Student: Which surface does this nanobody cover on its target, the Cytophagaceae UPF0311 protein KA514_01465?

Target sequence: MELKLFIEAEIILGEVHDLGNRRIVRVMGGKFWSAELNGTILEGGGDWQNILSDGVVEIDTRYTLKTDDGALIYLTNQGLRDGGYMRTFSRFESNDARYAWVNKRLFVSDGAKVDGVVKHKFYEVK

Starting nanobody: QVQLQESGGGLVQPGGSLRLSCAASGSIDSSFIMGWYRQDPGKGRELVALITYRGLTVYAGSVKGRFTISRDNAKNTVYLEMSSLKPEDTAVYYCNAFSTSESDYRIDFWGQGTQVTVSS

Predicted structure:
């Protein structure tokens, strides 16, 4: 089993709705790229975080990518953050024939906060 | 502590242009996202535009293509170039700077606001 880099992304987070252990963080937008696939992250997504008693954050993020060639790709991204450790399972969905192959693959990501944004590298599990 | 000072608001006719400026001082660094919100009396604040330290931008749909946000990191100043102004753009415009901690807790700083009025 091998990991192949699919895309990288930078995500701008926004408004926070804090209910204690539940924290909902809005996704305001961003960009994603690779050698062959580029585009923007649409507004309207969010991260439905669950903050555990030891401070670990369960990540549950959803947002939509729009490719420069006009396709939509939906992302769900679930995992853990603990300090500088951020790792997720990722699913991508698209009804565009150019990208529908992502429906049949599993992905993982490596994440970090850098310069006020969340950065992710998404890897296909081969 | 971060202090924000806006300037550049005023009265303009429909189709006109304005440039807003917001100078930040204090403990601001590369983790801060800066931007503009606007508010009509009796309503909540509405996002207009955001810009990151490295220049990634987000715009509200209602202003996309008409407004341009930019940032001079050496001066800790953010600008909003507003063109093709409409009466619906009339509002108090607030400069915002925010940073999230490692726990995603957001700490916001706000300016006092500058009035933009678009009227014939």
């Amino acid at each position: 089993m091998e990991l192949k880099l699919f895309i990288e992304a930078e995500i701008i987070l926004g408004e926070v709705h804090d209910l204690g252990n539940r924290r909902i963080v809005r996704v305001m937008g961003g960009k994603f790229w690779s050698a062959e696939l580029n585009g923007t992250i649409l507004e309207g997504g969010g991260d439905w975080q669950n903050i555990l008693s030891d401070g670990v954050v369960e990540i549950d993020t959803r947002y939509t990518l729009k490719t420069d060639d006009g396709a939509l790709i939906y992302l769900t991204n679930q995992g853990l953050r603990d300090g500088g450790y951020m790792r997720t399972f990722s699913r991508f969905e698209s009804n565009d024939a150019r990208y529908a192959w992502v429906n049949k693959r599993l992905f993982v990501s490596d994440g970090a906060k850098v310069d006020g944004v969340v950065k992710h590298k998404f890897y296909e599990v081969k | 502590q971060v202090q924000l000072q806006e300037s550049g608001g005023g009265l303009v006719q429909p189709g006109g242009s304005l440039r807003l400026s917001c100078a930040a001082s204090g403990s601001i660094d590369s983790s801060f996202i800066m931007g503009w919100y606007r508010q009509d009396p009796g309503k909540g604040r509405e996002l207009v535009a955001l810009i990151t330290y490295r220049g990634l931008t987000v715009y509200a749909g209602s202003v996309k293509g008409r407004f341009t946000i930019s940032r001079d990191n050496a001066k800790n100043t953010v600008y909003l170039e507003m063109s093709s102004l409409k009466p619906e753009d009339t509002a108090v415009y607030y400069c915002n700077a925010f940073s999230t901690s490692e726990s995603d807790y957001r700490i916001d700083f706000w300016g006092q606001g500058t009035q933009v009025t678009v009227s014939s």

Tutor: Mostly beta strands, including target residues Glu10 to Val16 and Met28 to Lys31, plus the loop carrying Asp115. Numbering runs sequentially along each chain, without an antibody scheme. All structures and effects on binding here are computed predictions, not measurements. Each candidate is compared with the baseline, the best design up to that point.

Student: What happens when the binder's Tyr105, in CDR3, goes to Gly?

Tutor: The mutation is computed to be neutral, so the baseline stays. Tyrosine only grazes target Asp18 and glycine only grazes target Arg23, suggesting the ring contributes little.

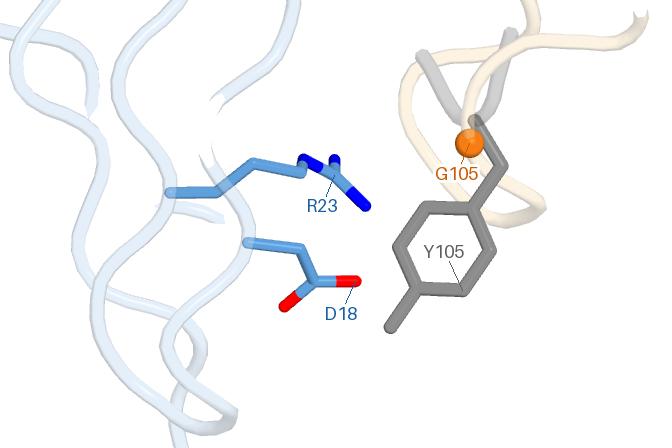
Tyr105 to Gly near Asp18 and Arg23, with the old side chain gray, the new one orange and target residues blue. These views use one predicted model apiece and draw its polar contacts as dashes; the description keeps to bonds found in a majority of the models.

Student: And Ser30 to Asp, in CDR1?

Tutor: That is computed to be unfavorable and is dropped. Serine hydrogen-bonds to target Asp115, whereas the candidate has no reliable placement. Repulsion between the aspartates is a plausible cause.

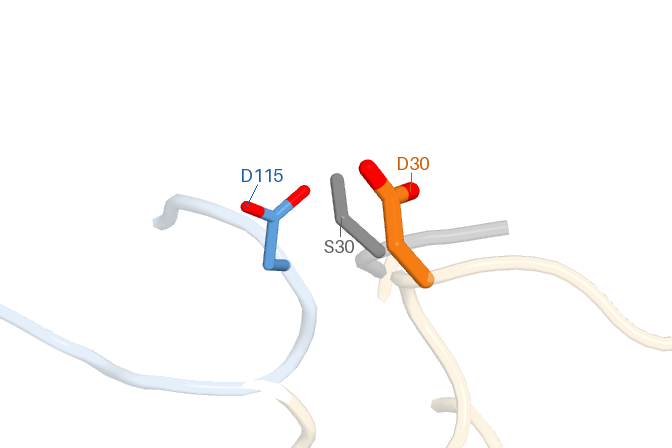
Ser30 to Asp, shown with target Asp115.

Student: What about Ile33 to Val, also in CDR1?

Tutor: It is computed to be favorable and becomes the baseline. Isoleucine hardly reaches target Ile12 and Gly116, yet the smaller valine nestles against both, perhaps allowing a closer approach. Binder Tyr53 gains contact with target Asp115, and binder Leu56 with target Glu10, although Thr100 loses its hydrogen bond to target Lys113.

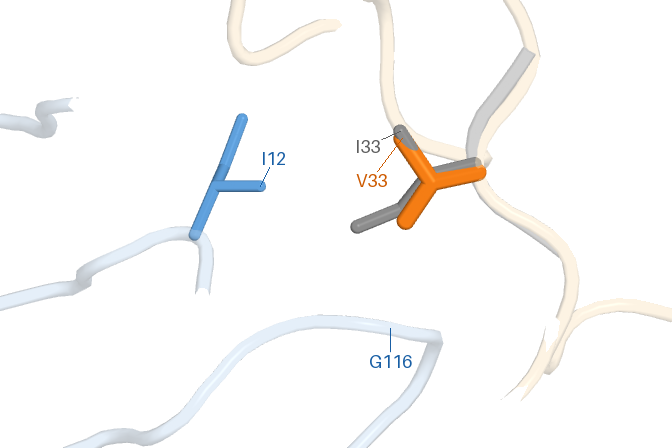
Ile33 to Val beside target Ile12 and Gly116.

Student: Suppose Thr52 goes to Ala in CDR2, and Ser103 to Asp in CDR3?

Tutor: The pair is computed to be strongly favorable, and both carry forward. Alanine keeps threonine's contact with target Ile12 but releases target Val117, which binder Leu56 now reaches along with target Ile11. Position 103 keeps its backbone hydrogen bond to target Arg23, and Thr100 regains its bond. Alanine may make room and aspartate may suit the nearby positive charge, but the credit cannot be divided.

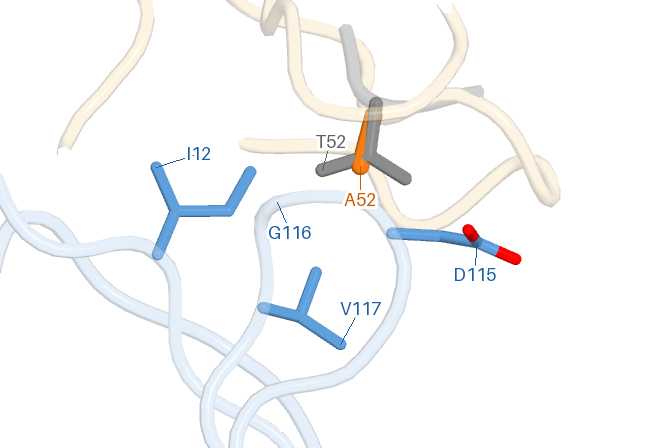
Thr52 to Ala with target Ile12, Asp115, Gly116 and Val117.

Student: How does Ala52 to Met fare with Ser101 to Thr, in CDR3?

Tutor: This candidate is computed to be strongly unfavorable and is discarded. Alanine sits against target Ile12, and serine's backbone bonds to target Lys113; afterward, the binding arrangement is uncertain. Methionine may be too long, though threonine could contribute.

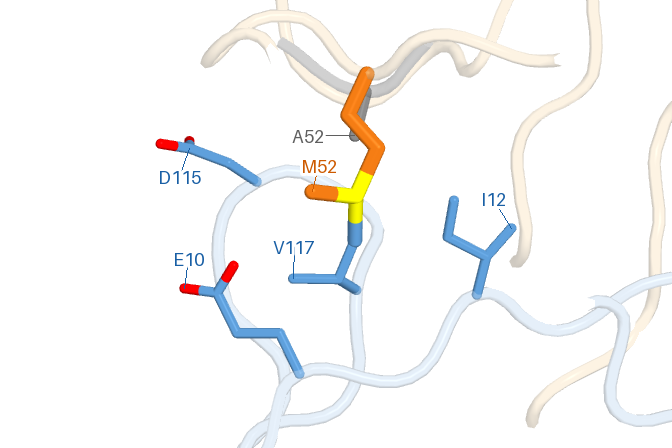
Ala52 to Met among target Glu10, Ile12, Asp115 and Val117.

Student: And Ala52 to Val alone?

Tutor: It is computed to be strongly unfavorable, so alanine stays. Valine touches target Val117 as well as Ile12, but binder Leu56 loses target Ile11 and Val117. That resembles the arrangement with threonine, suggesting a branched side chain here obstructs Leu56.

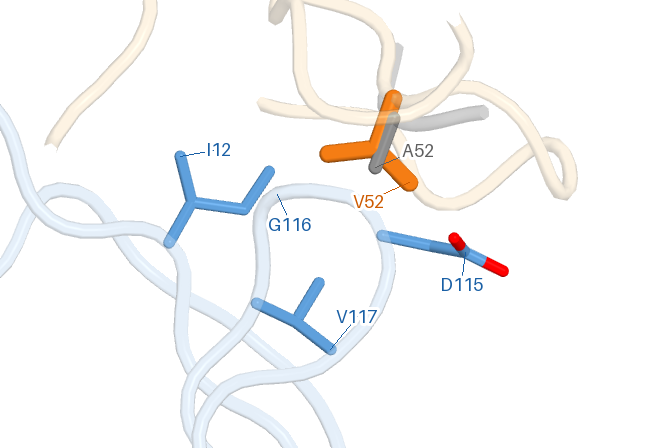
Ala52 to Val with target Ile12 and Val117.

Student: What of Leu56 to Pro in CDR2, with Phe98 to Trp in CDR3?

Tutor: Together they are computed to be strongly unfavorable, and neither is kept. Leucine spans target Glu10, Ile11, Ile12, Gly30, Lys31 and Val117; proline retains only Ile12. Tryptophan rests against target Leu13, which phenylalanine merely brushes, but binder Val33 and Leu50 lose target Ile12. The hydrophobic packing seems to loosen broadly.

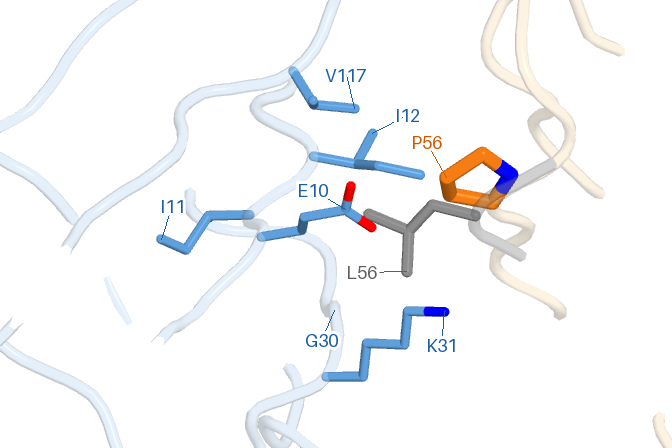
Leu56 to Pro with target Glu10 to Ile12, Gly30, Lys31 and Val117.

Student: Leu50 to Trp and Ala52 to Asn, both in CDR2?

Tutor: The effect is computed to be strongly unfavorable, leaving the baseline unchanged. Both original residues meet target Ile12, and leucine also covers target Met28. The candidate has no dependable pose, possibly because either larger side chain crowds this patch.

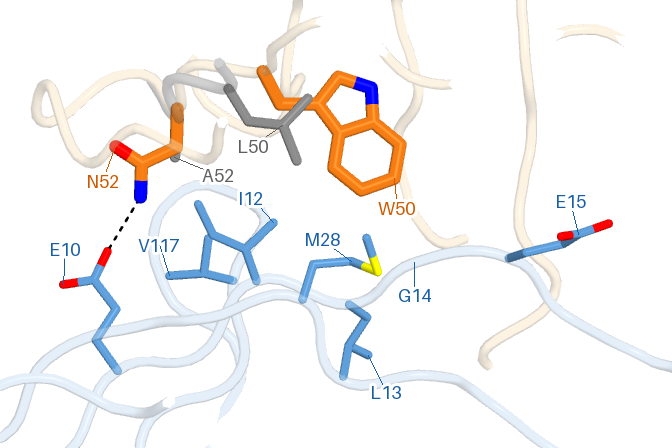
Leu50 to Trp and Ala52 to Asn near target Ile12 and Met28.

Student: What if Ala52 becomes Asp and Leu56 becomes Ile?

Tutor: That combination is computed to be strongly unfavorable and is set aside. The original contacts around target Ile12 give way to an uncertain placement. Aspartate would put charge against a hydrophobic residue, and isoleucine branches differently from leucine; either could be responsible.

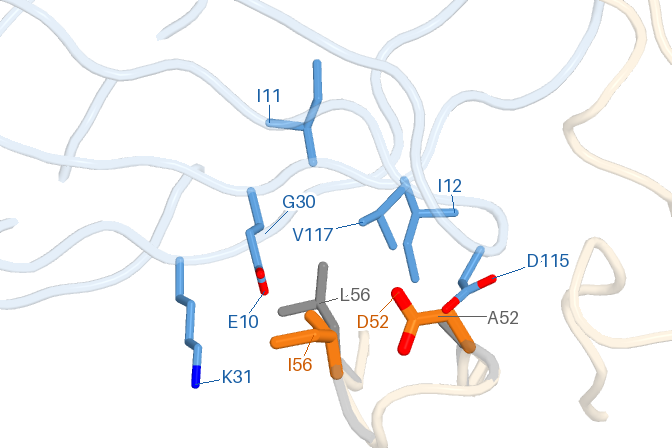
Leu56 to Ile and Ala52 to Asp, overlaid on the baseline's pose near target Ile12 and Val117.

Student: And Leu56 to Ser with Val58 to Asp, in CDR2?

Tutor: These are computed to be strongly unfavorable, so both are dropped. Valine covers target Ile12, Met28 and Gly29, beside leucine's broad footprint. No trustworthy pose emerges with the polar replacements, which presumably cover this greasy surface poorly.

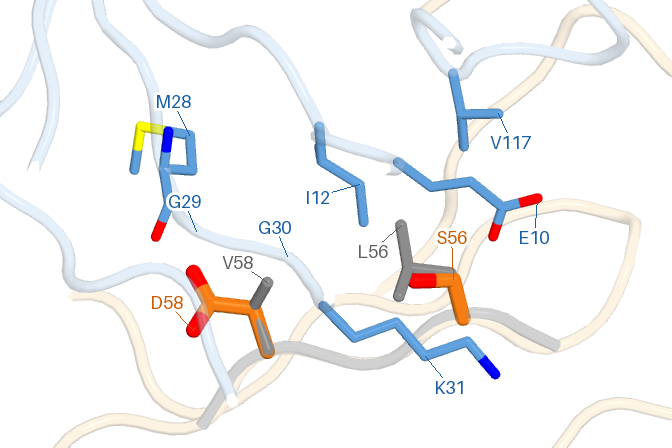
Leu56 to Ser and Val58 to Asp, overlaid on the baseline's pose near target Ile12, Met28 and Gly29.

Student: In CDR3, what do Phe98 to Val and Glu102 to Trp do?

Tutor: They are computed to be neutral, and the baseline stands. Valine gives up phenylalanine's faint contacts with target Ile12 and Leu13. Glutamate's backbone bond to target Arg81 gives way to tryptophan lying against target Arg81, Met86, Ala112 and Lys113. Gains and losses may cancel.

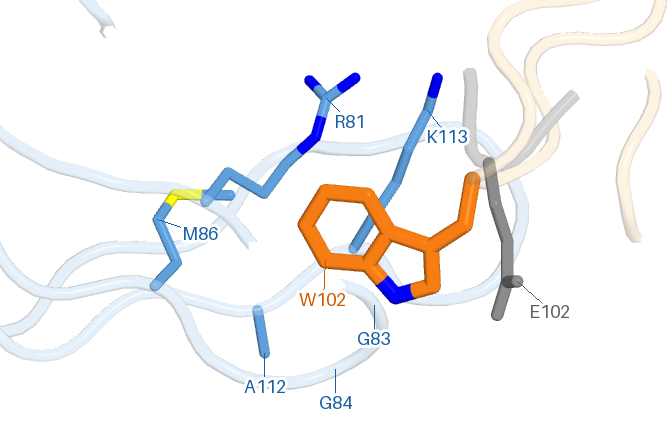
Glu102 to Trp with target Arg81, Met86, Ala112 and Lys113.

Student: How about Val33 to Phe with Arg54 to Asp, in CDR1 and CDR2?

Tutor: This pairing is computed to be strongly unfavorable and is not retained. Phenylalanine adds target Val117 to valine's contacts. Position 54 trades its salt bridge with target Asp115 for one with target Lys119, but approaches the like-charged target Glu10. Binder Leu50 loses target Ile12 and Met28, and Tyr53 loses Asp115, though Tyr105 gains bonds to target Asp18 and Arg23. Bulk, repulsion or both may shift the binder.

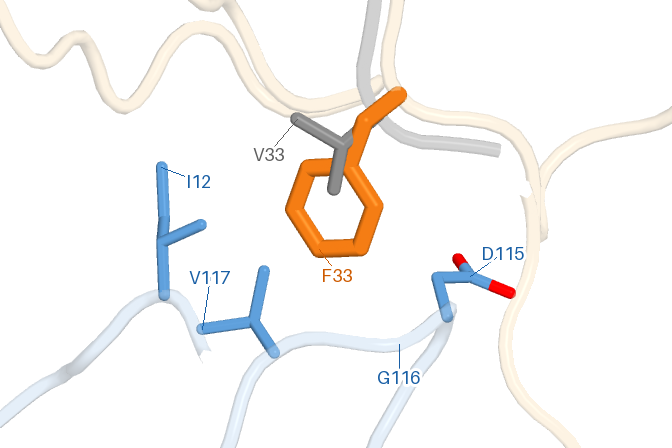
Val33 to Phe beside target Ile12, Gly116 and Val117.

Student: What does Leu56 to Pro do by itself?

Tutor: It is computed to be unfavorable, so leucine remains. Of leucine's partners, proline keeps only target Glu10 and Lys31, and binder Arg106 loses its bond to the backbone of target Gly14. The penalty is milder than with Trp98, suggesting tryptophan adds harm in that pair.

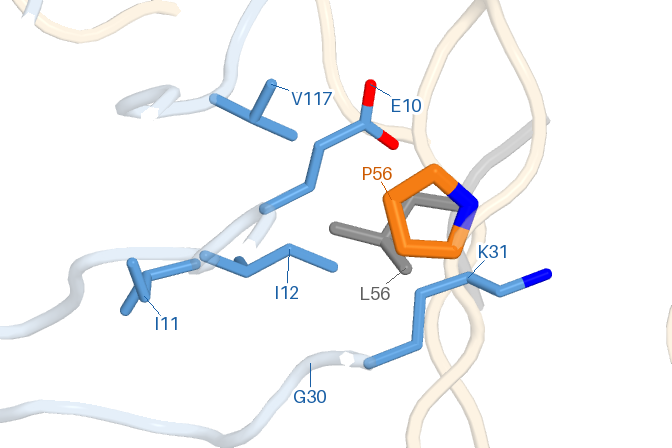
Leu56 to Pro with target Glu10, Ile12, Lys31 and Val117.

Student: And Ser101 to Trp?

Tutor: It is computed to be neutral and is not adopted. Serine's backbone bond to target Lys113 fades to a glancing contact, and binder Asp104 loses its links to target Gln49, Arg81 and Lys113. Perhaps compensating, Thr100's backbone bonds to Lys113, while binder Phe98 and Arg106 reach target Gly14 and Glu15, respectively.

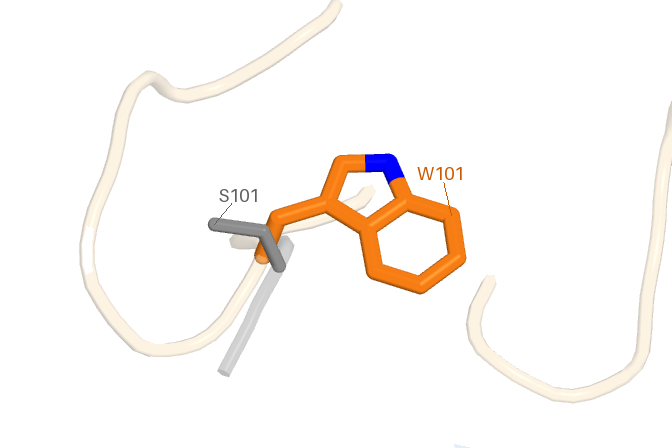
Ser101 to Trp, with no target residue close enough to draw.

Student: What about Phe98 to Tyr with Thr100 to Ile, in CDR3?

Tutor: The pair is computed to be favorable and forms the new baseline. Where phenylalanine makes only faint contact, tyrosine hydrogen-bonds to the backbone of target Leu13, presumably through its hydroxyl. Isoleucine gives up threonine's bond to target Lys113, and both new residues lie against target Leu13 and Gly14. Binder Asp104 also gains a salt bridge with target Arg23. Neither mutation can be credited alone.

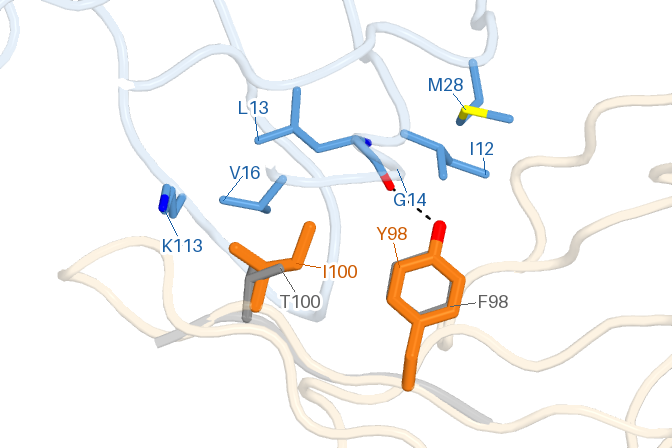
Phe98 to Tyr and Thr100 to Ile near target Leu13, Gly14 and Lys113.

Student: Ile100 to Leu with Arg106 to Pro, in the same loop?

Tutor: These are computed to be neutral, so the baseline holds. Leucine keeps target Leu13 but loses Gly14. Proline exchanges arginine's bond to that glycine's backbone for contact with target Val16. Binder Tyr98 moves its bond from Leu13 to Gly14, and Val58 loses target Ile12. This stretch apparently accepts several arrangements.

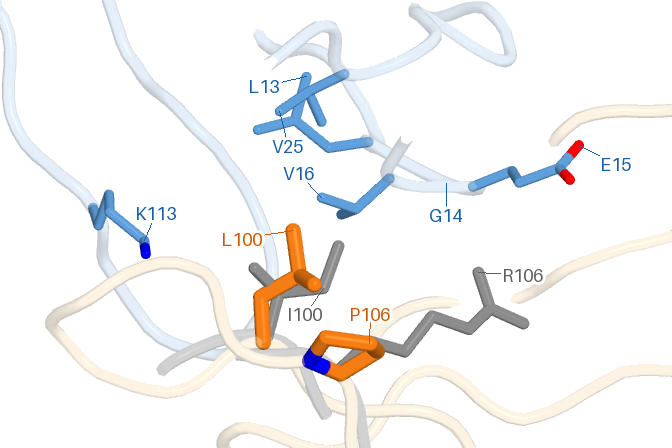
Ile100 to Leu and Arg106 to Pro along target Leu13 to Val16.

Student: And Arg54 to Lys?

Tutor: The swap is computed to be neutral, and arginine stays. Lysine still touches target Asp115 but lacks the salt bridge, which therefore seems dispensable.

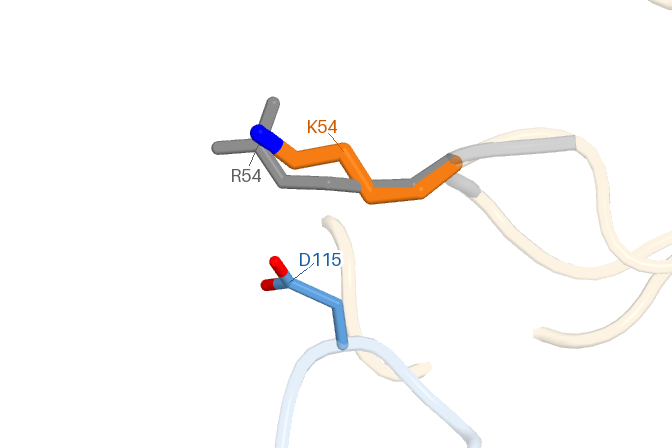
Arg54 to Lys beside target Asp115.

Student: What about Arg54 to Val with Ile100 to His?

Tutor: This candidate is computed to be neutral and is not carried forward. Valine leaves target Asp115 for Val117, which binder Leu56 loses. Histidine preserves isoleucine's contacts and bonds to the backbone of target Gly14, where binder Arg106 also gains contact. The exchanges seem to balance.

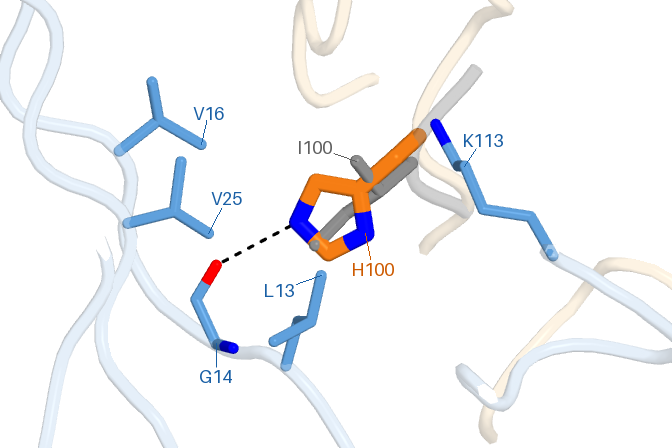
Ile100 to His near target Leu13 and Gly14.

Student: Which design is best overall?

Tutor: The one with Ile33 to Val, Thr52 to Ala, Phe98 to Tyr, Thr100 to Ile and Ser103 to Asp. Its interface is confidently modelled, and together its mutations are computed to be strongly favorable against the start.

Final nanobody: QVQLQESGGGLVQPGGSLRLSCAASGSIDSSFVMGWYRQDPGKGRELVALIAYRGLTVYAGSVKGRFTISRDNAKNTVYLEMSSLKPEDTAVYYCNAYSISEDDYRIDFWGQGTQVTVSS

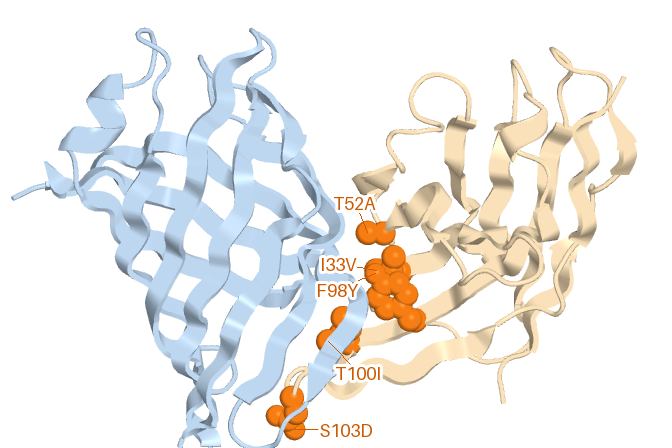
The final complex, with the target pale blue, the binder pale orange and mutated side chains as orange spheres.

Student: So what does this target want from a binder?

Tutor: The predictions favor snug hydrophobic coverage around target Ile12: compact Val33, tiny Ala52 and far-reaching Leu56, with Leu50 and Val58 extending over target Met28. They also favor Tyr98 with a side chain such as isoleucine at 100, along target Leu13 and Gly14. Binder Asp103 and Asp104 suit the basic region around target Arg23, Arg81 and Lys113, although individual polar contacts appear exchangeable. Positions 101, 102, 105 and 106 tolerate the changes seen in neutral candidates, and 54 need not be positive.

The predictions disfavor aspartate at 30 beside target Asp115, enlarging Ala52, and proline at 56. Paired mutations also caution against extra bulk or polar side chains in the patch around target Ile12.